# Reading a Helical Interface: A Minibinder on a UPF0149 Family Protein

The target is a UPF0149 family protein from a Gammaproteobacteria bacterium.

Target sequence: MSENDLSSLALLASLSLHESELHGLVSGMIVRTPNGDEEAIARLVDRMRPGLCDRHALEQFSKVVFDDLIDPDCAYRLLLPTDEEELSSRVTGLRLWLLGFLEAVRPLAERKLSGPQADFFHEFHADLEQVADMEDVDDSDEDDLEEIEEALSSILEFLRIGVLNMFEIVKDEDI

Starting binder sequence: NLPRDLRAFIRFRELVAERGIEDEERARRVAERVAREEGSEVIRFLLLAAAKYEMRPLRRARR

Backbone model:
């Protein structure tokens, strides 16, 4: 799936919300309600961000995110500024994605889950809070930039895989 | 400081790259080994998911 398609839908869905925050929020609402259709997801997002989204475009955006999450070729990726953009923009996008995602899944984190997979959910949630709270890197000499880029790449893949795994867990527990 | 789960994930990716692993079954064996070294069932679930979801792009099926 082209990121330009999701970015375009995000802009149509809201002029106020950063695309990364919206994607994190929608992703989290889908994980939280794995049997919900795009209308149910859009209602939940509307409740969390009243008056900030066009309902029709939000439903379309939510459907694409859901389709990516269930894609057998693992099309799901976090919607963030591309690696062609400044590092600061990508870090900001990551923080906004985490803000939306963590807010969406908070009720799930408060649910009483049981079994070994509940431990993964709680640990991953704690990992996300740690990533969200990481301090900005001070101005570094240029020698550290490549290491920072590699760390960011690893964080993004960690998050993507964690979301996919969390979605699998919640589907199995709720059905 | 990076969370333990993220450090284990990074170690998994490094081993897969060093050994030129391109298929899910071999990646799964690396995942099990790293998870056993870490002694954590949570890390095991994470790394098995990584073996499943990360190996698919290595087949050059880009989207």
């Amino acid at each position: 799936m082209s990121e330009n398609d999701l970015s375009s839908l995000a802009l149509l869905a809201s002029l106020s919300l950063h695309e990364s925050e919206l994607h994190g929020l929608v992703s989290g609402m889908i994980v939280r309600t794995p049997n919900g259709d795009e209308e149910a997801i859009a209602r939940l997002v509307d409740r969390m961000r009243p008056g900030l989204c066009d309902r029709h475009a939000l439903e379309q955006f939510s459907k694409v995110v859901f389709d990516d999450l269930i894609d057998p070729d693992c099309a799901y990726r976090l919607l963030l500024p591309t690696d062609e953009e400044e590092l600061s923009s990508r870090v900001t996008g990551l923080r906004l994605w985490l803000l939306g995602f963590l807010e969406a899944v908070r009720p799930l984190a408060e649910r009483k889950l049981s079994g070994p997979q509940a431990d993964f959910f709680h640990e991953f949630h704690a990992d996300l809070e740690q990533v969200a709270d990481m301090e900005d890197v001070d101005d570094s000499d240029e020698d550290d930039l490549e290491e920072i880029e590699e760390a960011l790449s690893s964080i993004l893949e960690f998050l993507r895989i964690g979301v996919l795994n969390m979605f699998e867990i919640v589907k199995d527990e709720d059905i | 400081n990076l969370p333990r789960d993220l450090r284990a994930f990074i170690r998994f990716r490094e081993l897969v790259a060093e050994r030129g692993i391109e298929d899910e079954e071999r990646a799964r064996r690396v995942a099990e080994r790293v998870a056993r070294e870490e002694g954590s069932e949570v890390i095991r679930f994470l790394l098995l998911a990584a073996a499943k979801y990360e190996m698919r792009p290595l087949r050059r099926a880009r989207r």

Every structure and outcome below is computed, not measured: the verdicts come from predicted interfaces, and no binding experiment stands behind them.

## The middle of helix 1

The first variant carries a single mutation, Phe9Ala. Its interface with the target is predicted to bind far worse than that of the incumbent, the best design so far, which here is the starting design. The incumbent stays. Phe9 sits on the binder's helix 1 and lies against the target's Glu157, Phe158 and Ile161. With alanine there, the model no longer places the residue with confidence. A likely reason is size: alanine's lone methyl group cannot fill the space of an aromatic ring.

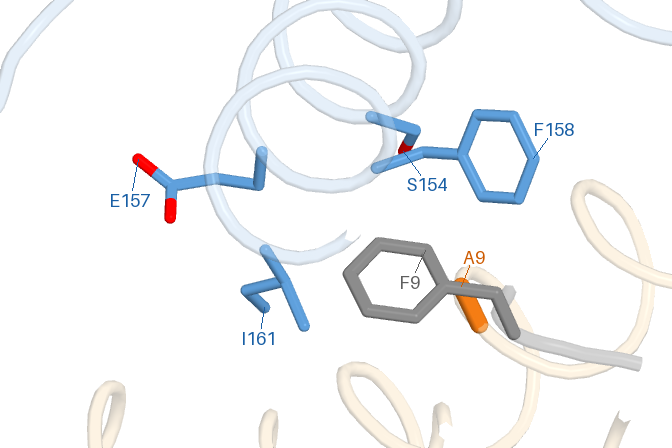
Phe9Ala, with the old side chain in gray, the new one in orange and the target's Ser154, Glu157, Phe158 and Ile161 in blue. These views use one predicted model apiece and draw its polar contacts as dashes; some don't hold up in repeat predictions, and the text doesn't count them.

The next variant combines Leu2Asn in the N-terminal loop, Arg13Lys on helix 1 and Glu54Arg on helix 3. Predicted binding change: a large decrease, so none of the three is kept. In the incumbent, Leu2 touches the target's Met134, Arg13 hydrogen-bonds to Ser154 and lies along Glu157, and Glu54 sits near Glu157, an unfavorable pairing of like charges, while also touching Ile161. None of the new side chains has a trustworthy placement. Losing a greasy contact at position 2 may contribute, but the three mutations arrive together and the blame cannot be divided.

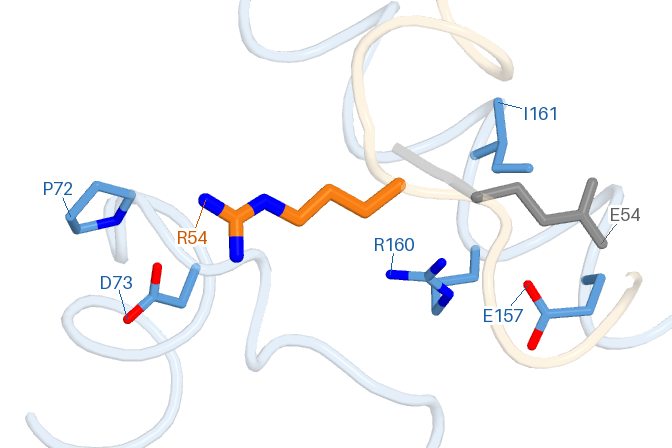
Glu54Arg, with the variant laid onto the earlier design's pose, near the target's Pro72, Asp73, Glu157, Arg160 and Ile161.

Another triple follows: Ile10Val on helix 1, with Arg56Tyr and Arg63Glu in the C-terminal loop. Introducing these mutations is predicted to leave affinity for the target about where it was, and the incumbent is retained. Val10 keeps only a faint contact with the target's Ser154, where Ile10 had a firm one. Arg56 gives up a side-chain hydrogen bond to the backbone of Pro72, while Tyr56 lies against Pro72, Asp73 and Cys74. Residue 63 matters little to the contacts before or after. Perhaps the tyrosine's broader contact offsets the lost hydrogen bond, though the combination hides each separate effect.

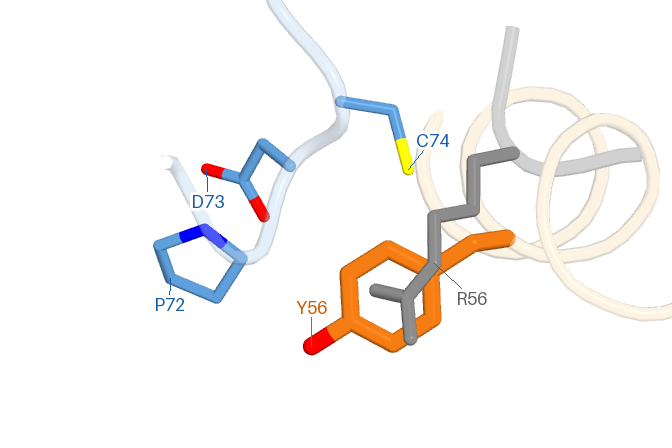
Arg56Tyr beside the target's Pro72, Asp73 and Cys74.

## The N-terminal loop and the first turn of helix 1

Leu2Tyr, Pro3Arg and Ala50Gly come next, the first two in the N-terminal loop and the third on helix 3. This variant should bind the target less tightly than the incumbent, by prediction, and is dropped. Tyr2 moves from the target's Met134 to Asp127 and Val131. Pro3 had rested on Asp127 and Gln130, but Arg3 finds no lasting partner. Gly50 only grazes Ile161, which Ala50 had touched firmly. Arg13, though unchanged, also loses its hydrogen bond to Ser154. Trimming position 50 to glycine plausibly weakens a small greasy contact, but no single mutation can be held responsible.

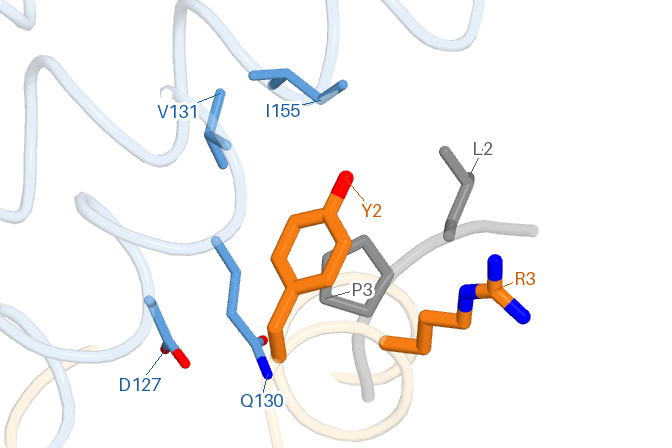
Leu2Tyr and Pro3Arg, with the old binder laid onto the new pose, near the target's Asp127, Gln130, Val131 and Ile155.

Now a single mutation, Leu6Thr, at the start of helix 1. The variant's affinity for the target is estimated to be lower than the incumbent's, and Leu6 remains. Leucine touches the target's Ile155 and Phe158; threonine keeps only Phe158. Contacts elsewhere thin out too, with Ala49 leaving Asn165 and Ala50 leaving Ile161. Threonine is smaller and more polar than leucine, which probably makes it a poorer partner for these two greasy target residues.

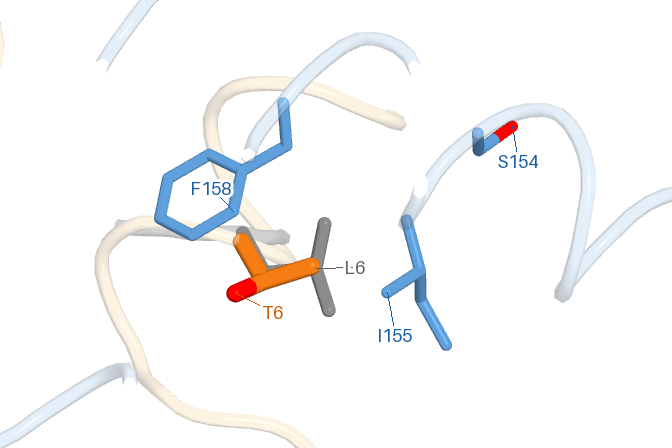
Leu6Thr beside the target's Ser154, Ile155 and Phe158.

## The center of helix 3

Ala50Val adds two methyl groups in the middle of the binder's helix 3. Logged outcome, as predicted: binder likely looser than the incumbent, which therefore keeps its alanine. Ala50 lies directly against the target's Ile161, and the model finds no reliable position for the valine. Since both residues are greasy, polarity is not the problem. Bulk is the likelier one, as a close contact sized for alanine may have no room for more.

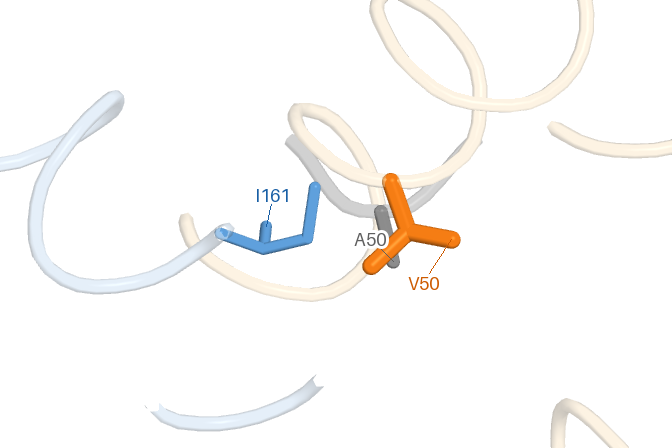
Ala50Val facing the target's Ile161.

One helix turn or so further along, the mutation is Tyr53His. The interface with the target is predicted to bind worse, and the incumbent stands. Tyr53 lies across the target's Cys74, Ile161 and Leu164, and its backbone hydrogen-bonds to Arg160. The histidine has no dependable placement. Its ring is smaller and more polar than tyrosine's, which probably suits the greasy Ile161 and Leu164 less well.

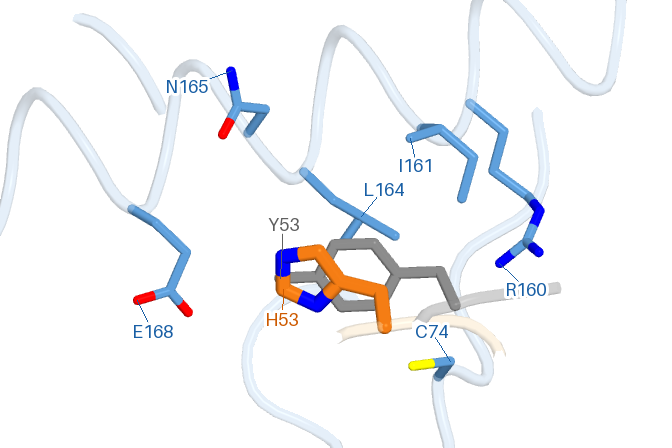
Tyr53His near the target's Cys74, Arg160, Ile161, Leu164, Asn165 and Glu168.

## Helix 1 beside Glu157

Phe9Trp returns to the helix 1 position first seen with alanine. Predicted binding change: a decrease, so Phe9 is kept. The tryptophan touches the same target residues as the phenylalanine, namely Glu157, Phe158 and Ile161. The one recorded loss is elsewhere, in the backbone hydrogen bond from the binder's Tyr53 to the target's Arg160. The larger ring may push the helix slightly out of place, but the contacts at position 9 do not themselves explain the drop.

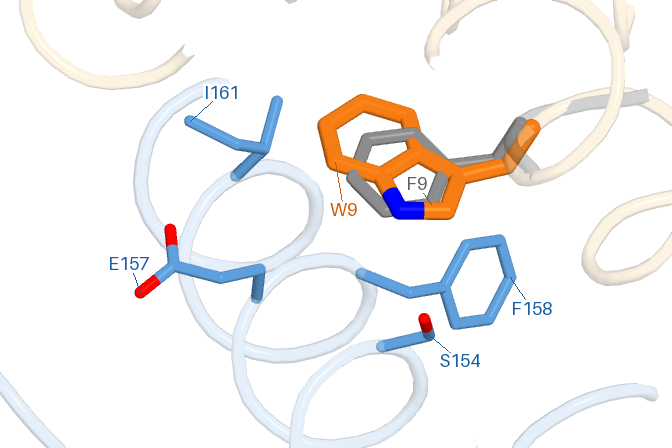
Phe9Trp among the target's Ser154, Glu157, Phe158 and Ile161.

Arg13Ile lies one turn further along the same helix. Introducing it is predicted to lower affinity for the target by a large margin, and the incumbent keeps Arg13. The arginine hydrogen-bonds to Ser154 and lies along Glu157, whereas the isoleucine has no confident placement. This time the mutation stands alone, so the loss belongs to position 13. Isoleucine has no charge to offer the acidic Glu157, and that is a reasonable explanation.

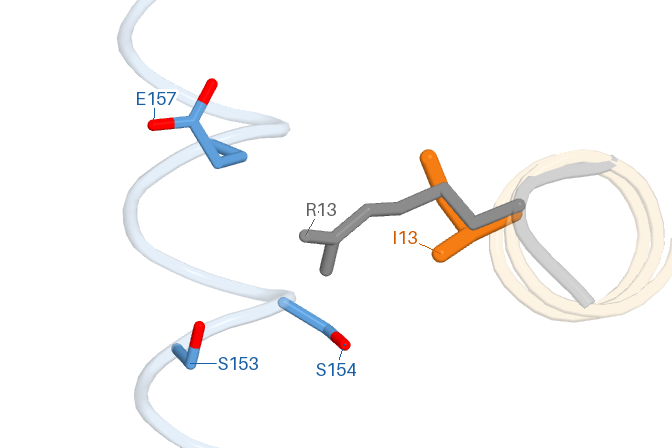
Arg13Ile, with the variant laid onto the earlier design's pose, near the target's Ser153, Ser154 and Glu157.

## The start of helix 3

Phe45Leu swaps an aromatic side chain for a smaller, branched one near the beginning of helix 3. The variant should bind the target much more tightly than the incumbent, according to the prediction, and it becomes the new incumbent; Leu45 is carried forward. Phenylalanine and leucine touch the same three target residues, Pro116, Gln117 and Phe120. The contacts therefore do not explain the gain. Leucine may simply fit this patch with less crowding, but that remains a guess.

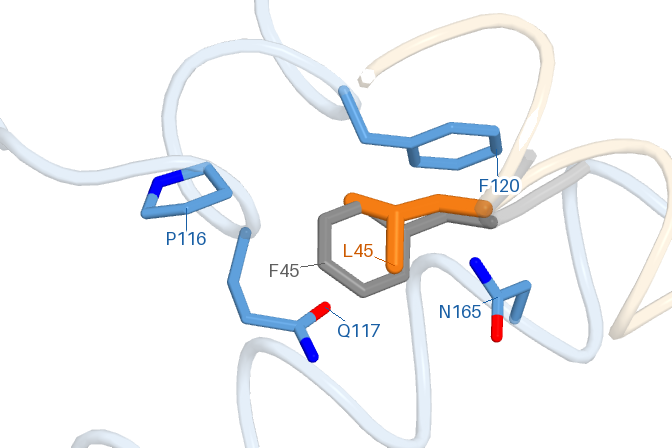
Phe45Leu against the target's Pro116, Gln117, Phe120 and Asn165.

## Charge along helix 1

Leu6Lys is made on the Leu45 background. Its affinity for the target is estimated to be far lower than the incumbent's, and Leu6 stays. Where leucine rests on the target's Ile155 and Phe158, the lysine cannot be placed with confidence. A charged side chain is costly to bury against greasy neighbors, which probably accounts for much of the loss. Threonine, merely polar, fares badly here as well.

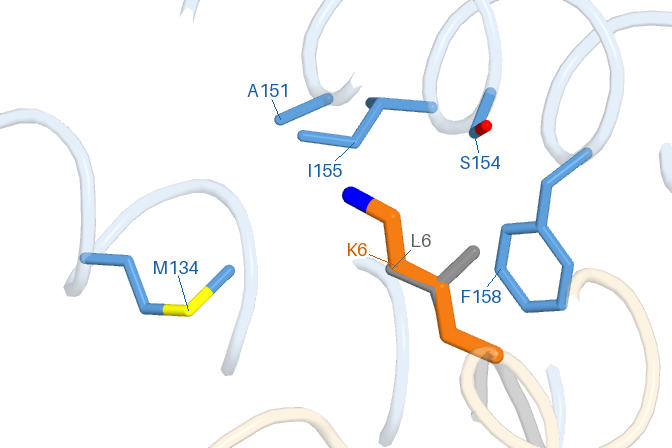
Leu6Lys, with the variant laid onto the earlier design's pose, near the target's Met134, Ala151, Ser154, Ile155 and Phe158.

Asp5Arg reverses a charge right next door. Logged outcome, again a prediction: binder likely on par with the incumbent, which is left unchanged. Asp5 sits close to two target acids, Glu123 and Asp127, so like charges face each other. Arg5 forms salt bridges with both and still touches Asp127 and Phe158. On paper this looks like a clear improvement, yet the prediction barely moves. One possible reason is that arginine must give up its water to make these salt bridges, which can cancel much of their value.

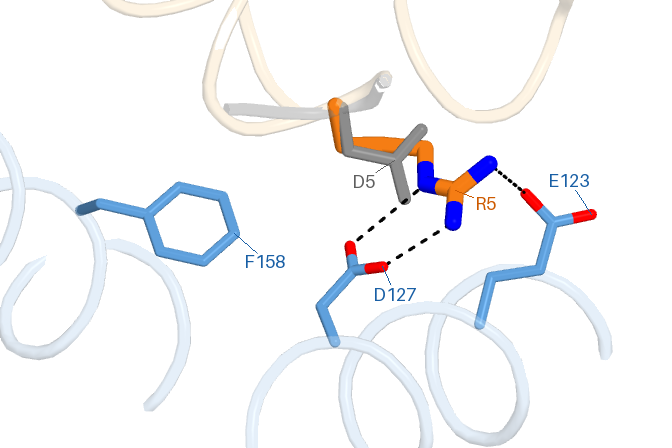
Asp5Arg beside the target's Glu123, Asp127 and Phe158.

The next variant joins Leu6Phe on helix 1, Glu54Tyr on helix 3 and Arg62Thr in the C-terminal loop. Its interface with the target is predicted to bind far worse, and all three mutations are discarded. Phe6 actually gains a contact, touching Ser154 as well as Ile155 and Phe158. Tyr54 only brushes Glu157, Arg160 and Ile161, and residue 62 has little contact either way. Arg13 also loses its hold on Glu157. The extra bulk may disturb the helix packing, but which mutation does the harm is unresolved.

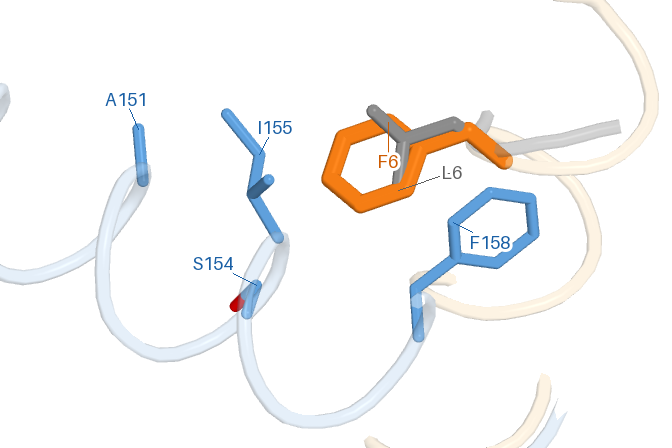
Leu6Phe among the target's Ala151, Ser154, Ile155 and Phe158.

## The loop and the outer face of helix 3

Pro3Arg, Val42Arg and Glu54Arg put three arginines into one variant. Predicted binding change: a decrease, and the incumbent holds. Arg3 has no lasting contact. Val42 had touched the target's Asp119, Phe120 and Glu123; Arg42 keeps only Glu123, now through a salt bridge. Arg54 merely skims Glu157, and the binder as a whole settles in a shifted position. Charge gained at Glu123 seemingly does not repay the greasy contact lost at Phe120, though the three mutations cannot be separated.

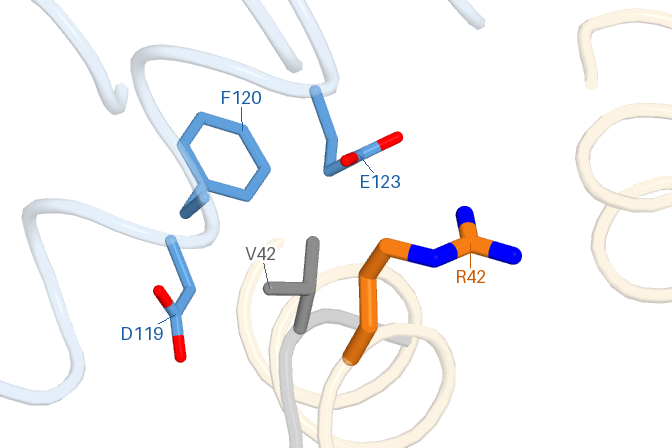
Val42Arg beside the target's Asp119, Phe120 and Glu123.

Pro3Gly, Leu6Tyr and Glu41Met follow, spanning the loop, helix 1 and helix 3. Introducing them together is predicted to lower affinity for the target sharply, so the incumbent is unchanged. None of the three new residues has a reliable placement. Glu41 had only a slight contact with the target's Pro116, while Pro3 and Leu6 both had firm ones. Glycine has no side chain to replace the proline's contact, which may be part of the story, but the shares stay unknown.

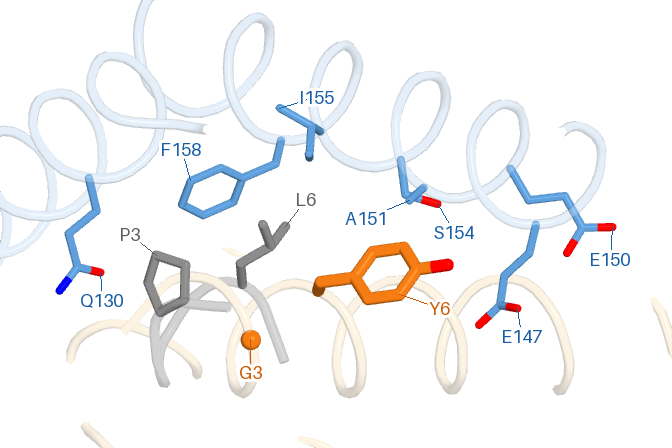
Leu6Tyr and Pro3Gly near the target's Gln130, Glu147, Glu150, Ala151, Ser154, Ile155 and Phe158.

## The end of helix 3 and its partners on helix 1

Tyr53Phe on helix 3 arrives with Leu58Arg and Arg62Lys in the C-terminal loop. The variant should bind the target more tightly than the incumbent, by prediction, and all three mutations are carried forward. Phe53 keeps the target's Cys74, Ile161 and Leu164 and adds Glu168, to which the neighboring Lys52 now forms a salt bridge. Positions 58 and 62 make no steady contact. Removing tyrosine's hydroxyl probably suits this greasy pocket, although this variant alone cannot prove it.

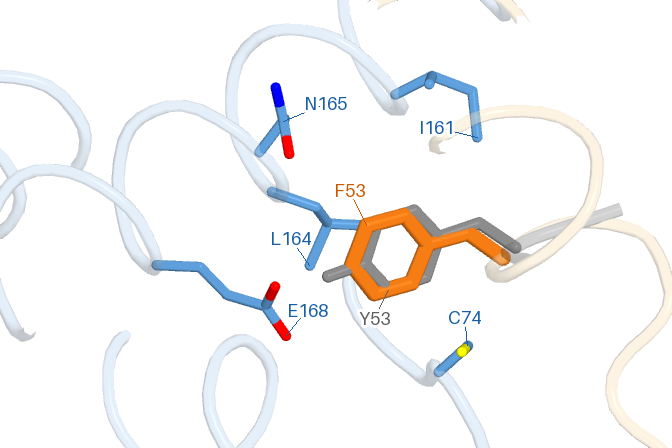
Tyr53Phe near the target's Cys74, Ile161, Leu164, Asn165 and Glu168.

Leu6Phe, Ile10Ser and Arg58Ile are built on that new background. The variant's affinity for the target is estimated to be lower than the incumbent's, and none is kept. Phe6 again touches Ser154, Ile155 and Phe158, but Ser10 loses the steady contact that Ile10 made with Ser154. Residue 58 touches nothing firmly in either form. Serine is small and polar, so lost packing at position 10 is a plausible contributor, not an isolated cause.

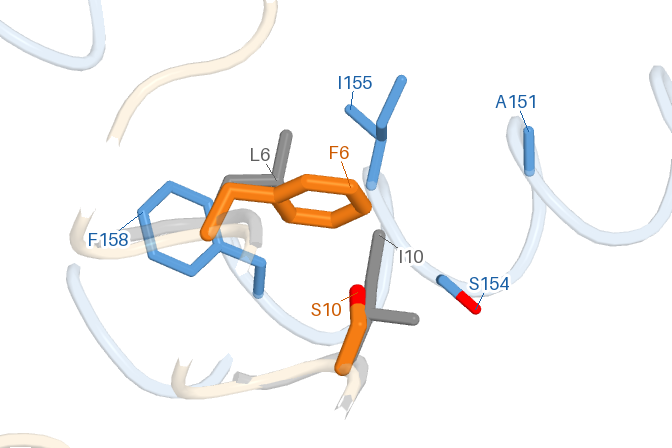
Leu6Phe and Ile10Ser near the target's Ala151, Ser154, Ile155 and Phe158.

Phe53Tyr restores the hydroxyl while leaving Arg58 and Lys62 in place. Logged outcome, by prediction: binder likely looser than the incumbent, so Phe53 remains. Tyr53 still touches Cys74, Ile161 and Leu164 but loses Glu168, and Lys52 loses its salt bridge there. Arg13 regains a hydrogen bond to Ser154, evidently not enough to compensate. Because only one residue changes, the predicted preference for phenylalanine over tyrosine now rests on position 53 itself. The polar hydroxyl is the likely cost.

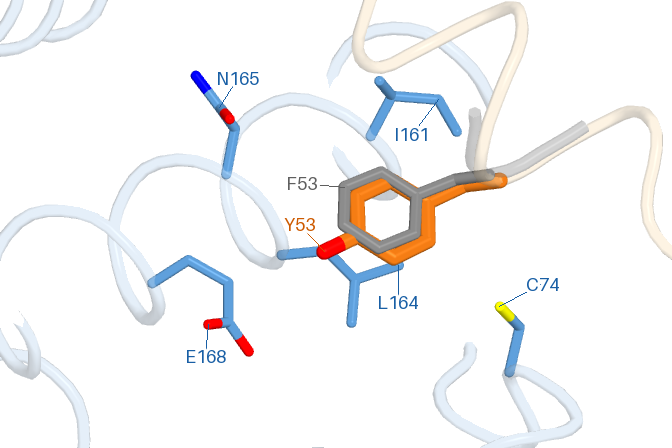
Phe53Tyr near the target's Cys74, Ile161, Leu164, Asn165 and Glu168.

The best design overall carries Phe45Leu, Tyr53Phe, Leu58Arg and Arg62Lys, and its predicted binding is far better than the starting design's.

Final binder sequence: NLPRDLRAFIRFRELVAERGIEDEERARRVAERVAREEGSEVIRLLLLAAAKFEMRPRRRAKR

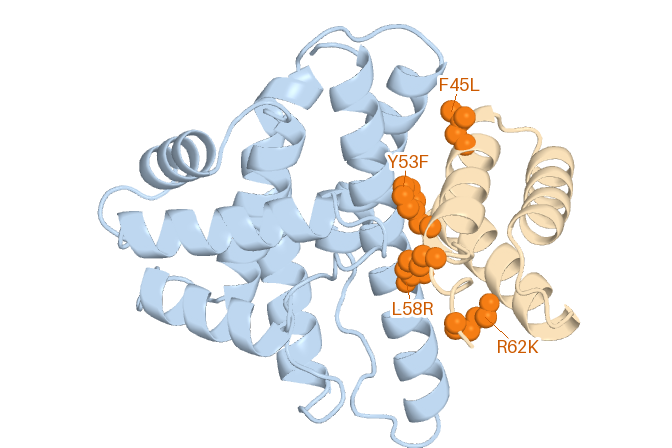
The whole final complex, with the target in pale blue, the binder in pale orange and the side chains that differ from the start shown as orange spheres.

## What this target wants from a binder

The predictions favor a greasy stripe shared by helices 1 and 3, with each position fitted to size. Position 9 wants phenylalanine: alanine and tryptophan both lose. Position 6 wants leucine; threonine and lysine fail alone, while phenylalanine and tyrosine appear only in losing combinations. Position 45 prefers leucine to phenylalanine, and position 53 prefers phenylalanine to tyrosine, which in turn is favored over histidine. Position 50 favors alanine over valine, with glycine in doubt because it came with other mutations.

Arginine at position 13 deserves protection, facing the target's Glu157. Isoleucine loses heavily there, and lysine is seen only in a losing combination.

Added charge deserves caution. Arginine at position 5 gains salt bridges without a predicted benefit, and arginines at positions 3, 42 and 54 appear only in losing groups. The predictions therefore favor keeping Pro3 and Val42 for now, and they leave Glu54 an open question. At position 10, valine is tolerated within a neutral group, while serine sits in a losing one.

The main things to avoid are polar or charged residues against the target's Ile155 and Phe158, extra bulk at position 50, and the assumption that a new contact always improves the predicted affinity.